# Side-chain swaps in a minibinder against a UspA domain-containing protein

The target was a UspA domain-containing protein from Actinomycetes.

Target sequence: MREQQLVERADVAGGVVVGVDGSRSSLRALRAALEEARLRGCTLHVVRAWTLRTAPRPPDTPGGAVPTLQEYAGYLERCTEELVTEHVGPSPGVPVEVHVVHSPSPQGLISATDNADLLVVGHRGRGGFSGLVLGSVADQCVRHARCPVLVVRPNI

Starting binder sequence: SKEEKDFKKFLKLQKQLLKTARLIIKKYSDKKIREIAEGYIKEVFTYDNLEDILFLADLVIRFVKLYTSDNPEVVKEAKKLKKIYNSN

Predicted structure:
Amino acid sequence: MREQQLVERADVAGGVVVGVDGSRSSLRALRAALEEARLRGCTLHVVRAWTLRTAPRPPDTPGGAVPTLQEYAGYLERCTEELVTEHVGPSPGVPVEVHVVHSPSPQGLISATDNADLLVVGHRGRGGFSGLVLGSVADQCVRHARCPVLVVRPNI
Amino acid sequence: SKEEKDFKKFLKLQKQLLKTARLIIKKYSDKKIREIAEGYIKEVFTYDNLEDILFLADLVIRFVKLYTSDNPEVVKEAKKLKKIYNSN
Repeated sequence: MREQQLVERADVAGGVVVGVDGSRSSLRALRAALEEARLRGCTLHVVRAWTLRTAPRPPDTPGGAVPTLQEYAGYLERCTEELVTEHVGPSPGVPVEVHVVHSPSPQGLISATDNADLLVVGHRGRGGFSGLVLGSVADQCVRHARCPVLVVRPNI
Repeated sequence: SKEEKDFKKFLKLQKQLLKTARLIIKKYSDKKIREIAEGYIKEVFTYDNLEDILFLADLVIRFVKLYTSDNPEVVKEAKKLKKIYNSN
């Protein structure tokens, strides 16, 4: 099982930040954030914030052994890099950086906005039910982010 | 009120989780066991509600049963944690 040092905060110096969790809403946000980064000529920062509560379990846990936080981080980095490659493609036209951060999702995204030009989030997260209500992550980001926030909705 | 009861239980779980995890770190030299317990301490500080900290309490109770049950002091602290977990 591959390990990764824990990172609790994304180191962002300018550019567009997008939060992803693998949901369709977050993938729409990722595509919109890529378009924004291209238009601005800046780096796209993809942030995956996680805790043990929210993280999928690594599949390589032998004999039911408990993964360390470092093993979770390594697994999530691989998953997020694969997700980005699949949805951004081989030629994104801007630098793309992946940040896997051990933090509750709203706090991990908000802390990345200190030096960001734009935060892009989906209107709902992975745990949301269908409906028109803004998800809790998006709501917290709109209220507390330190840069403009773009909330990506499904087609109107 | 329900919110007051939930907050009181949250604080009891937080305190007992930290005590149990710190004792595991003190009593065990195995690197993986220590790293897992250190991770639980970090997770305690990320949660601010009863549902989330109950998740972590269950995880720690199961960890002690499976991996640190040979230390009776650690087992005693996990039993205290389980008692709080099951309280109303």

All structures and effects on binding were predicted by computer, and none was measured.

## K32R

With K32R, in the binder's second helix, predicted affinity rose. Lys32 had rested against target Thr68 and formed a salt bridge with target Glu71. Arginine kept the bridge and traded the Thr68 contact for a hydrogen bond to the backbone of target Val66, while binder Tyr67 lost its bond to the backbone of target Gly64. Arginine's broad guanidinium group probably helped by serving a carboxylate and a loop backbone at once. This mutant became the parent.

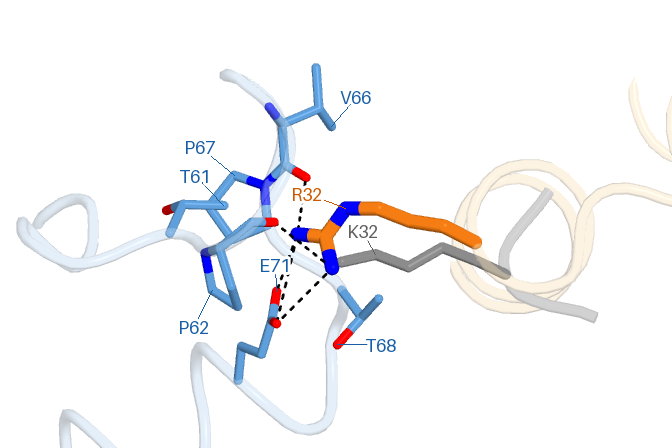
K32R near target Val66, Thr68 and Glu71, with the old side chain in gray, the new one in orange and target residues in blue. Each close-up shows one of several predicted models, with close polar atoms joined by dashes; the text follows the consensus of the predictions, so the two can differ.

## Y67H

The Y67H swap in helix 3 left predicted binding essentially unchanged. Binder Tyr67 had leaned on target Val66, which the smaller histidine only grazed. That contact therefore seemed to contribute little, and the parent was kept.

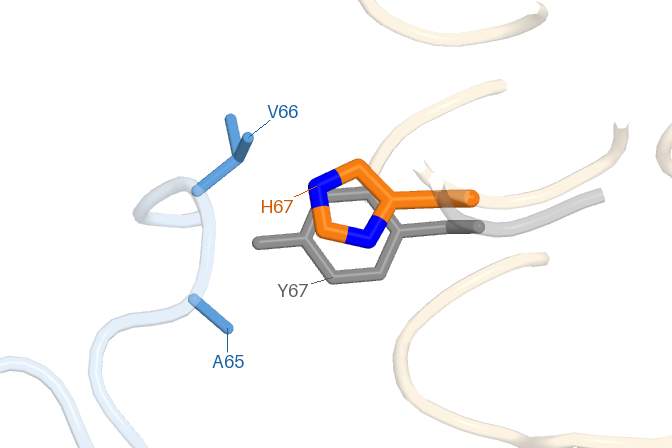
Y67H beside target Ala65 and Val66.

## R32N + E43Y

Combining R32N and E43Y, both in helix 2, made predicted binding far weaker. In the parent, Arg32 had held target Val66 and Glu71, while Glu43 lay against target Thr51 and Leu52 and hydrogen-bonded to the Leu52 backbone and to target His102. The mutant could not be placed reliably on the target and was dropped. Asparagine lacks arginine's reach and charge, and tyrosine replaces a carboxylate with a bulky ring, so either swap could have been responsible.

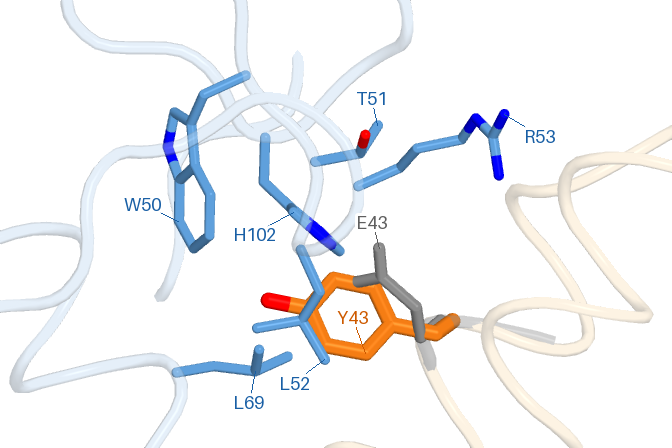
E43Y laid onto the parent's pose, near target Thr51, Leu52 and His102.

## I36F + Y47F

The I36F + Y47F mutant greatly underperformed the parent in silico and was set aside. Binder Ile36, in helix 2, had sat against target Val66 and Thr68. The binder's loop residue Tyr47 had touched target Thr51 and hydrogen-bonded to the backbone of target Arg53. No dependable complex emerged, so crowding by a ring at position 36 and loss of the hydroxyl at 47 both remained possible causes.

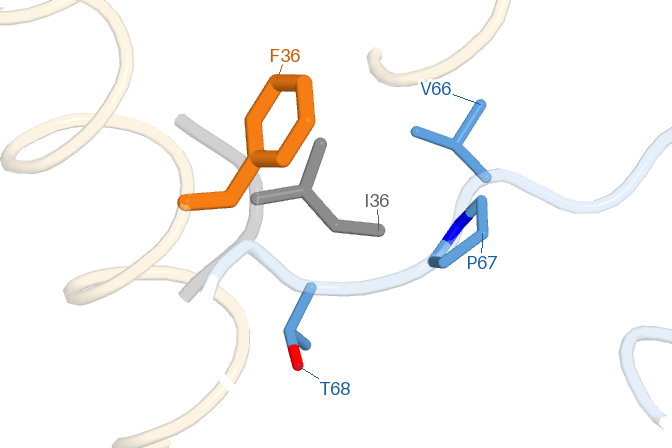
I36F next to target Val66, Pro67 and Thr68.

## E51W + F55D

Predicted affinity fell steeply when E51W and F55D entered helix 3 together. Binder Glu51 had formed a salt bridge with target Arg53, and binder Phe55 had covered target Leu52 and Arg53. The pair removed both an existing charge partner and a hydrophobic surface, but the mutant's placement was uncertain and the two effects could not be separated. Neither swap was kept.

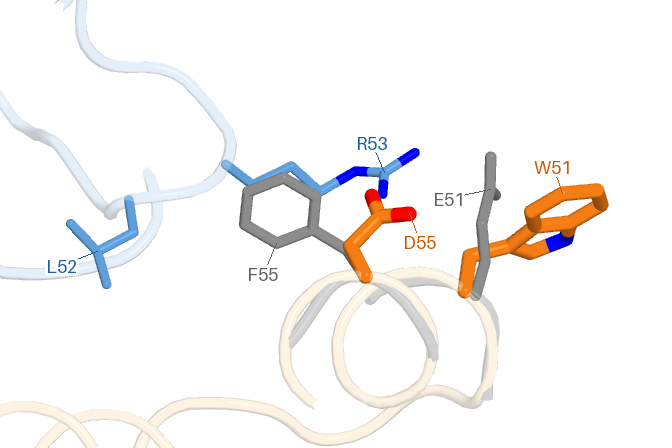
E51W and F55D superimposed on the parent's pose, with target Leu52 and Arg53.

## R32K + I36T

With R32K + I36T, the modelled interface deteriorated severely. Restoring lysine undid the swap that had brought a hydrogen bond to the backbone of target Val66. Threonine put a polar hydroxyl where binder Ile36 had offered only hydrocarbon to target Val66 and Thr68. Both may have mattered, though there was no trustworthy bound structure to inspect. The parent stayed as it was.

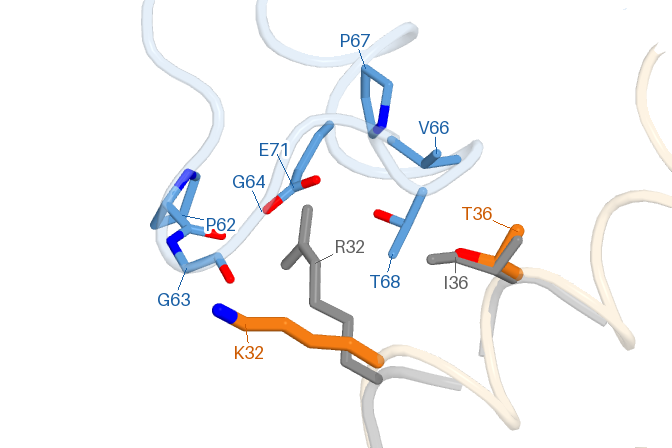
R32K and I36T overlaid on the parent's pose, near target Val66, Thr68 and Glu71.

## E43R

On its own, E43R was expected to reduce affinity sharply. Binder Glu43 had hydrogen-bonded to target His102 and the backbone of target Leu52, whereas the arginine mutant found no convincing way to sit on the target. A carboxylate accepts hydrogen bonds, while arginine is a longer, positively charged donor. The site probably needed an acceptor of glutamate's shape, and Glu43 was retained.

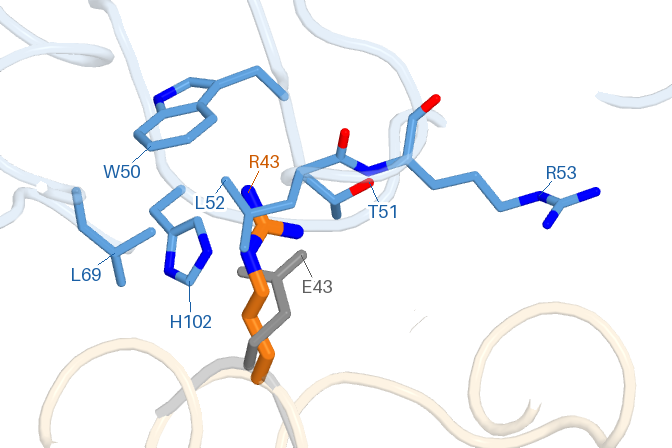
E43R placed on the parent's pose, among target Thr51, Leu52, Arg53 and His102.

## K82L

K82L, in helix 4, made no appreciable difference to predicted affinity. Neither lysine nor leucine kept up a contact with the target, which plausibly explained why exchanging a charge for a hydrophobic group mattered so little. The swap was not carried forward.

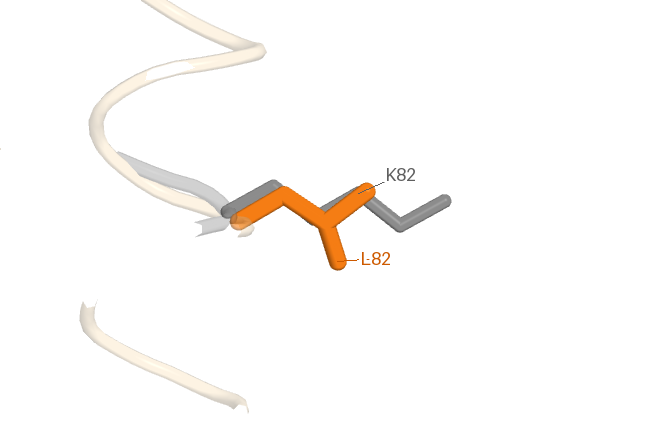
K82L on the binder, with no target residue close enough to be drawn.

## F55Y

Predicted binding was much weaker after F55Y. Binder Phe55 had lain against both target Leu52 and Arg53, but tyrosine touched only Arg53, and the binder shifted on the target. The added hydroxyl may have been hard to accommodate beside the leucine, since such a group needs both room and a polar partner. The parent kept its phenylalanine.

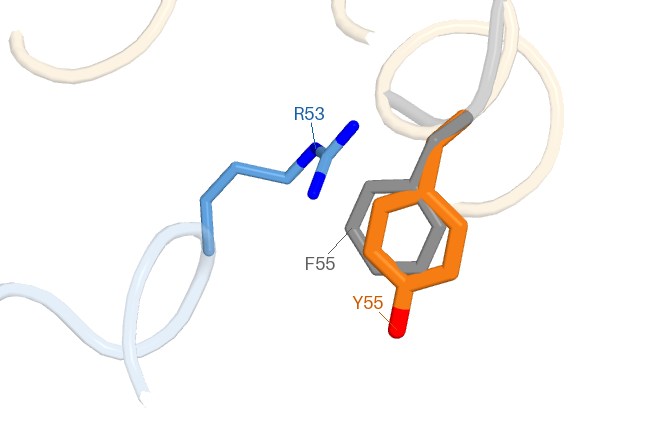
F55Y beside target Arg53, with the parent binder laid onto the new pose.

## I36Y

The single swap I36Y caused a large fall in predicted affinity and was discarded. Binder Ile36 had fitted against target Val66 and Thr68, and with tyrosine there the binding arrangement became unclear. A rigid aromatic ring was probably too bulky for the space between helix 2 and this target loop, a reading that also suited the earlier mutant containing Phe36.

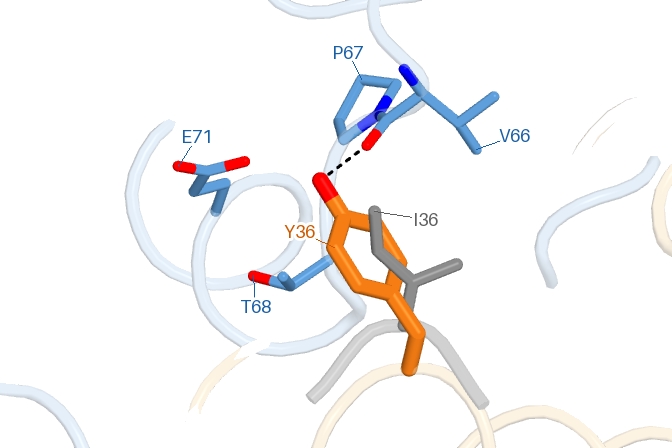
I36Y near target Val66, Pro67, Thr68 and Glu71.

## E51H

The E51H mutant performed about as well as the parent in silico. Binder Glu51's packing and salt bridge with target Arg53 gave way to a hydrogen bond from histidine, and binder Glu43 gained packing against target His102. The new contacts may have offset the loss, or binder Asp52, also paired with Arg53, may have supplied enough negative charge. The parent was unchanged.

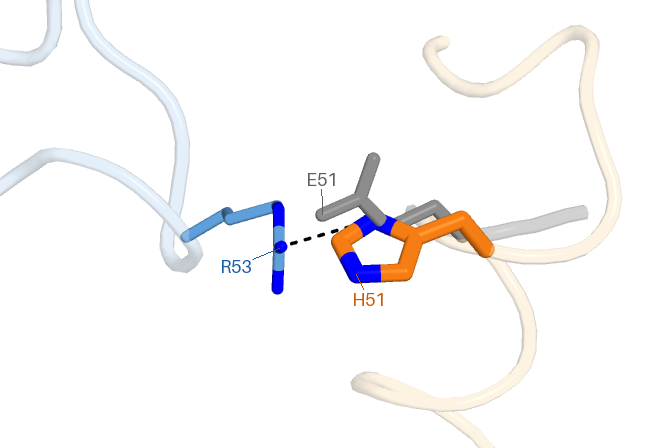
E51H next to target Arg53.

## I36V + F63Y

Together, I36V and F63Y were expected to enhance affinity. The shorter Val36 still touched target Val66 but no longer reached target Thr68. In helix 3, Tyr63 met target Val66 as phenylalanine had, and binder Arg32 gained a contact with target Ala65. A smaller residue at 36 may have let the target loop settle more comfortably, but neither swap was tried alone, so the gain belonged to the pair. This mutant became the new parent.

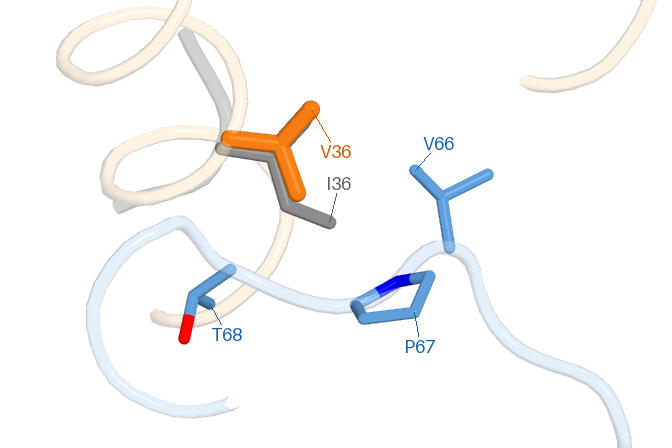
I36V alongside target Val66, Pro67 and Thr68.

## V36E

The modelled interface deteriorated greatly with V36E. The binder moved, and position 36 left target Val66 for target Thr68 and Leu69, with hydrogen bonds to target Leu69 and Gln70. Binder Arg32, Tyr40 and Lys42 also found new contacts, but Arg32 lost its hold on target Ala65, Val66 and Glu71. Glutamate apparently found polar partners at the cost of a more valuable arrangement, so Val36 stayed.

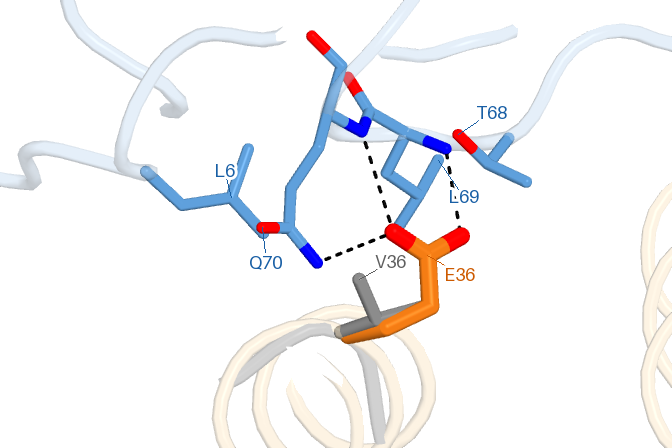
V36E near target Thr68, Leu69 and Gln70, with the parent binder superimposed on the new pose.

## E35Q + E51K

Predicted affinity held roughly steady with E35Q + E51K. In helix 2, Gln35 touched target Thr68 just as glutamate had. Lys51 remained against target Arg53, but lost the salt bridge and a backbone hydrogen bond and brought like charges close together. Binder Tyr47 and Asp52 gained packing against Arg53, perhaps in compensation. The salt bridge at 51 again looked dispensable, though the pair was not adopted.

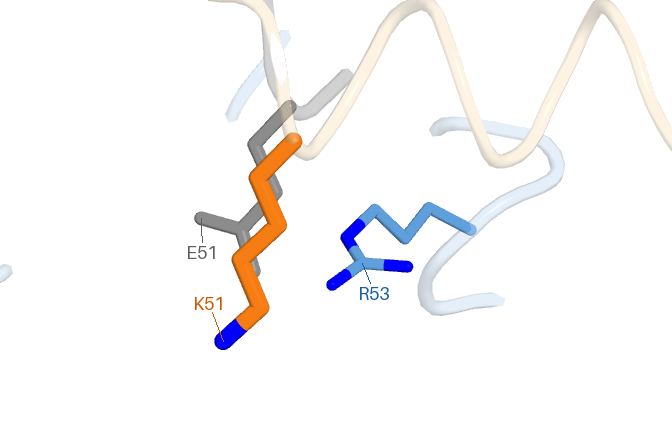
E51K beside target Arg53.

## V36M

V36M underperformed the parent in silico. Methionine reached beyond target Val66 to Pro67 and Thr68, and binder Arg32, Glu43 and Tyr47 picked up contacts too. However, Arg32 left target Ala65, and binder Glu51 lost its packing and backbone hydrogen bond with target Arg53. The longer side chain seemed to touch more of the target while disturbing the overall fit, and valine was retained.

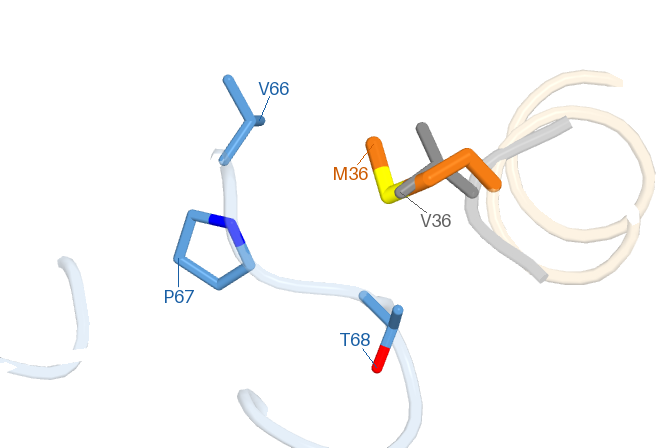
V36M with target Val66, Pro67 and Thr68.

## R32W

After R32W, predicted binding was far weaker. Tryptophan preserved the hydrogen bond to the backbone of target Val66 and rested against that residue, but gave up the contact with target Ala65 and the salt bridge to target Glu71. Lysine had earlier offered the bridge without the backbone bond, so arginine's advantage probably lay in providing both. It remained in the parent.

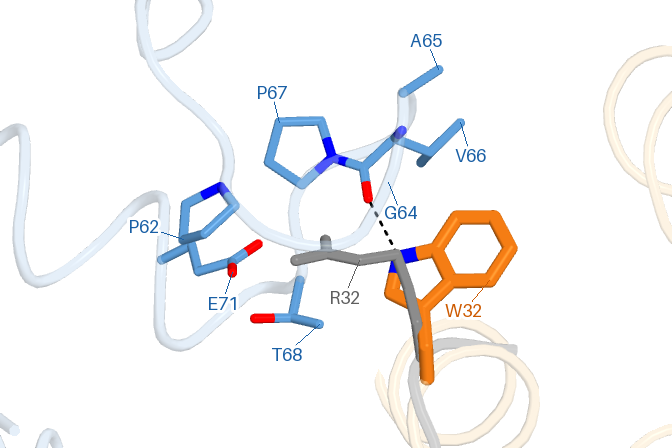
R32W among target Ala65, Val66 and Glu71.

## Y67M

Y67M left the modelled interface about as good as before. Methionine made no lasting contact to replace that of binder Tyr67 with target Val66, while binder Leu59 gained one with target Leu52. As with histidine, position 67 appeared tolerant, and the swap was not taken up.

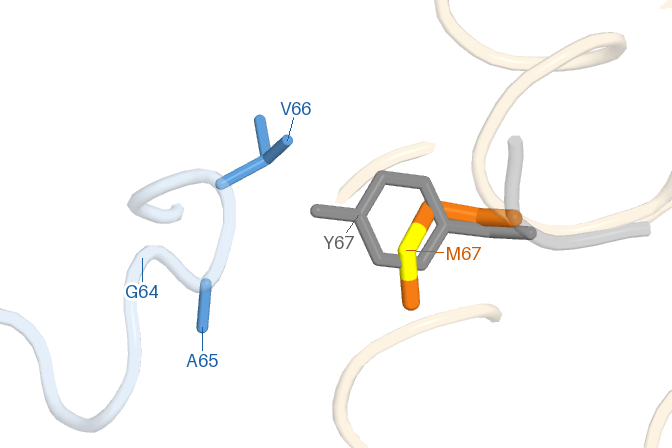
Y67M near target Gly64, Ala65 and Val66.

## E43D + L66A

Predicted affinity dropped sharply for E43D + L66A, and the pair was rejected. No reliable bound structure was obtained. Aspartate keeps the charge of binder Glu43 but is one methylene shorter, so it may have failed to reach target His102 and the Leu52 backbone. Binder Leu66, in helix 3, had no persistent target contact, yet trimming it could have loosened the binder's own fold. The loss could not be assigned to either swap alone.

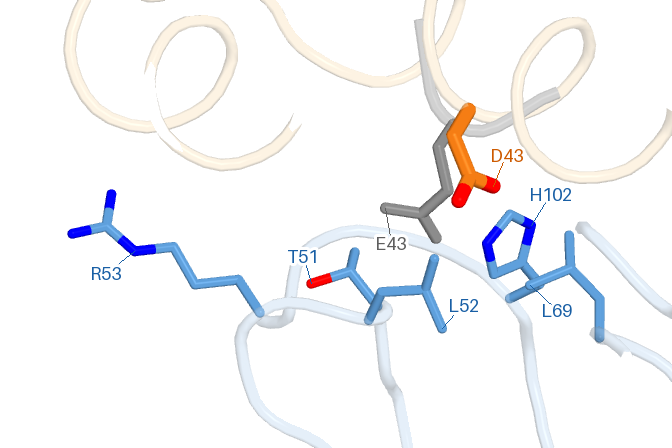
E43D laid onto the parent's pose, near target Thr51, Leu52 and His102.

## K32R + I36V + F63Y

The best design carried K32R + I36V + F63Y. It far outperformed the starting binder in silico, and its interface was predicted with confidence.

Final binder sequence: SKEEKDFKKFLKLQKQLLKTARLIIKKYSDKRIREVAEGYIKEVFTYDNLEDILFLADLVIRYVKLYTSDNPEVVKEAKKLKKIYNSN

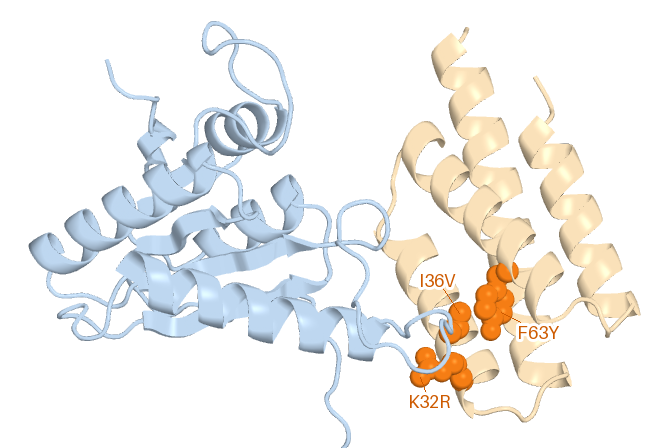
The whole final complex, with the target in pale blue, the binder in pale orange and the side chains changed by K32R, I36V and F63Y as orange spheres.

## What the predictions favored

Along the target loop around Val66, the predictions favored arginine at binder position 32, where it touched target Ala65, bonded to the Val66 backbone and paired with target Glu71. Position 36 called for a compact hydrophobic residue. Valine did best there, in company with Tyr63, while tyrosine, glutamate and, less severely, methionine each lowered predicted affinity.

Around target Leu52 and Arg53, the predictions favored glutamate at binder position 43, bonding to the Leu52 backbone and target His102, and phenylalanine at 55, where even an added hydroxyl was costly. Every mutant that altered either position did much worse. Binder Tyr40 against Leu52 and Asp52 against Arg53 completed this patch, with binder Lys42 and Thr46 making further contacts, but none of these was varied.

Binder positions 51, 67 and 82 accepted several swaps without predicted benefit. The changes to avoid were bulk or charge at 36, added polarity at 55, and replacement of Arg32 or Glu43. In these models, extra contacts did not pay when they came at the expense of Arg32's hold on the target loop.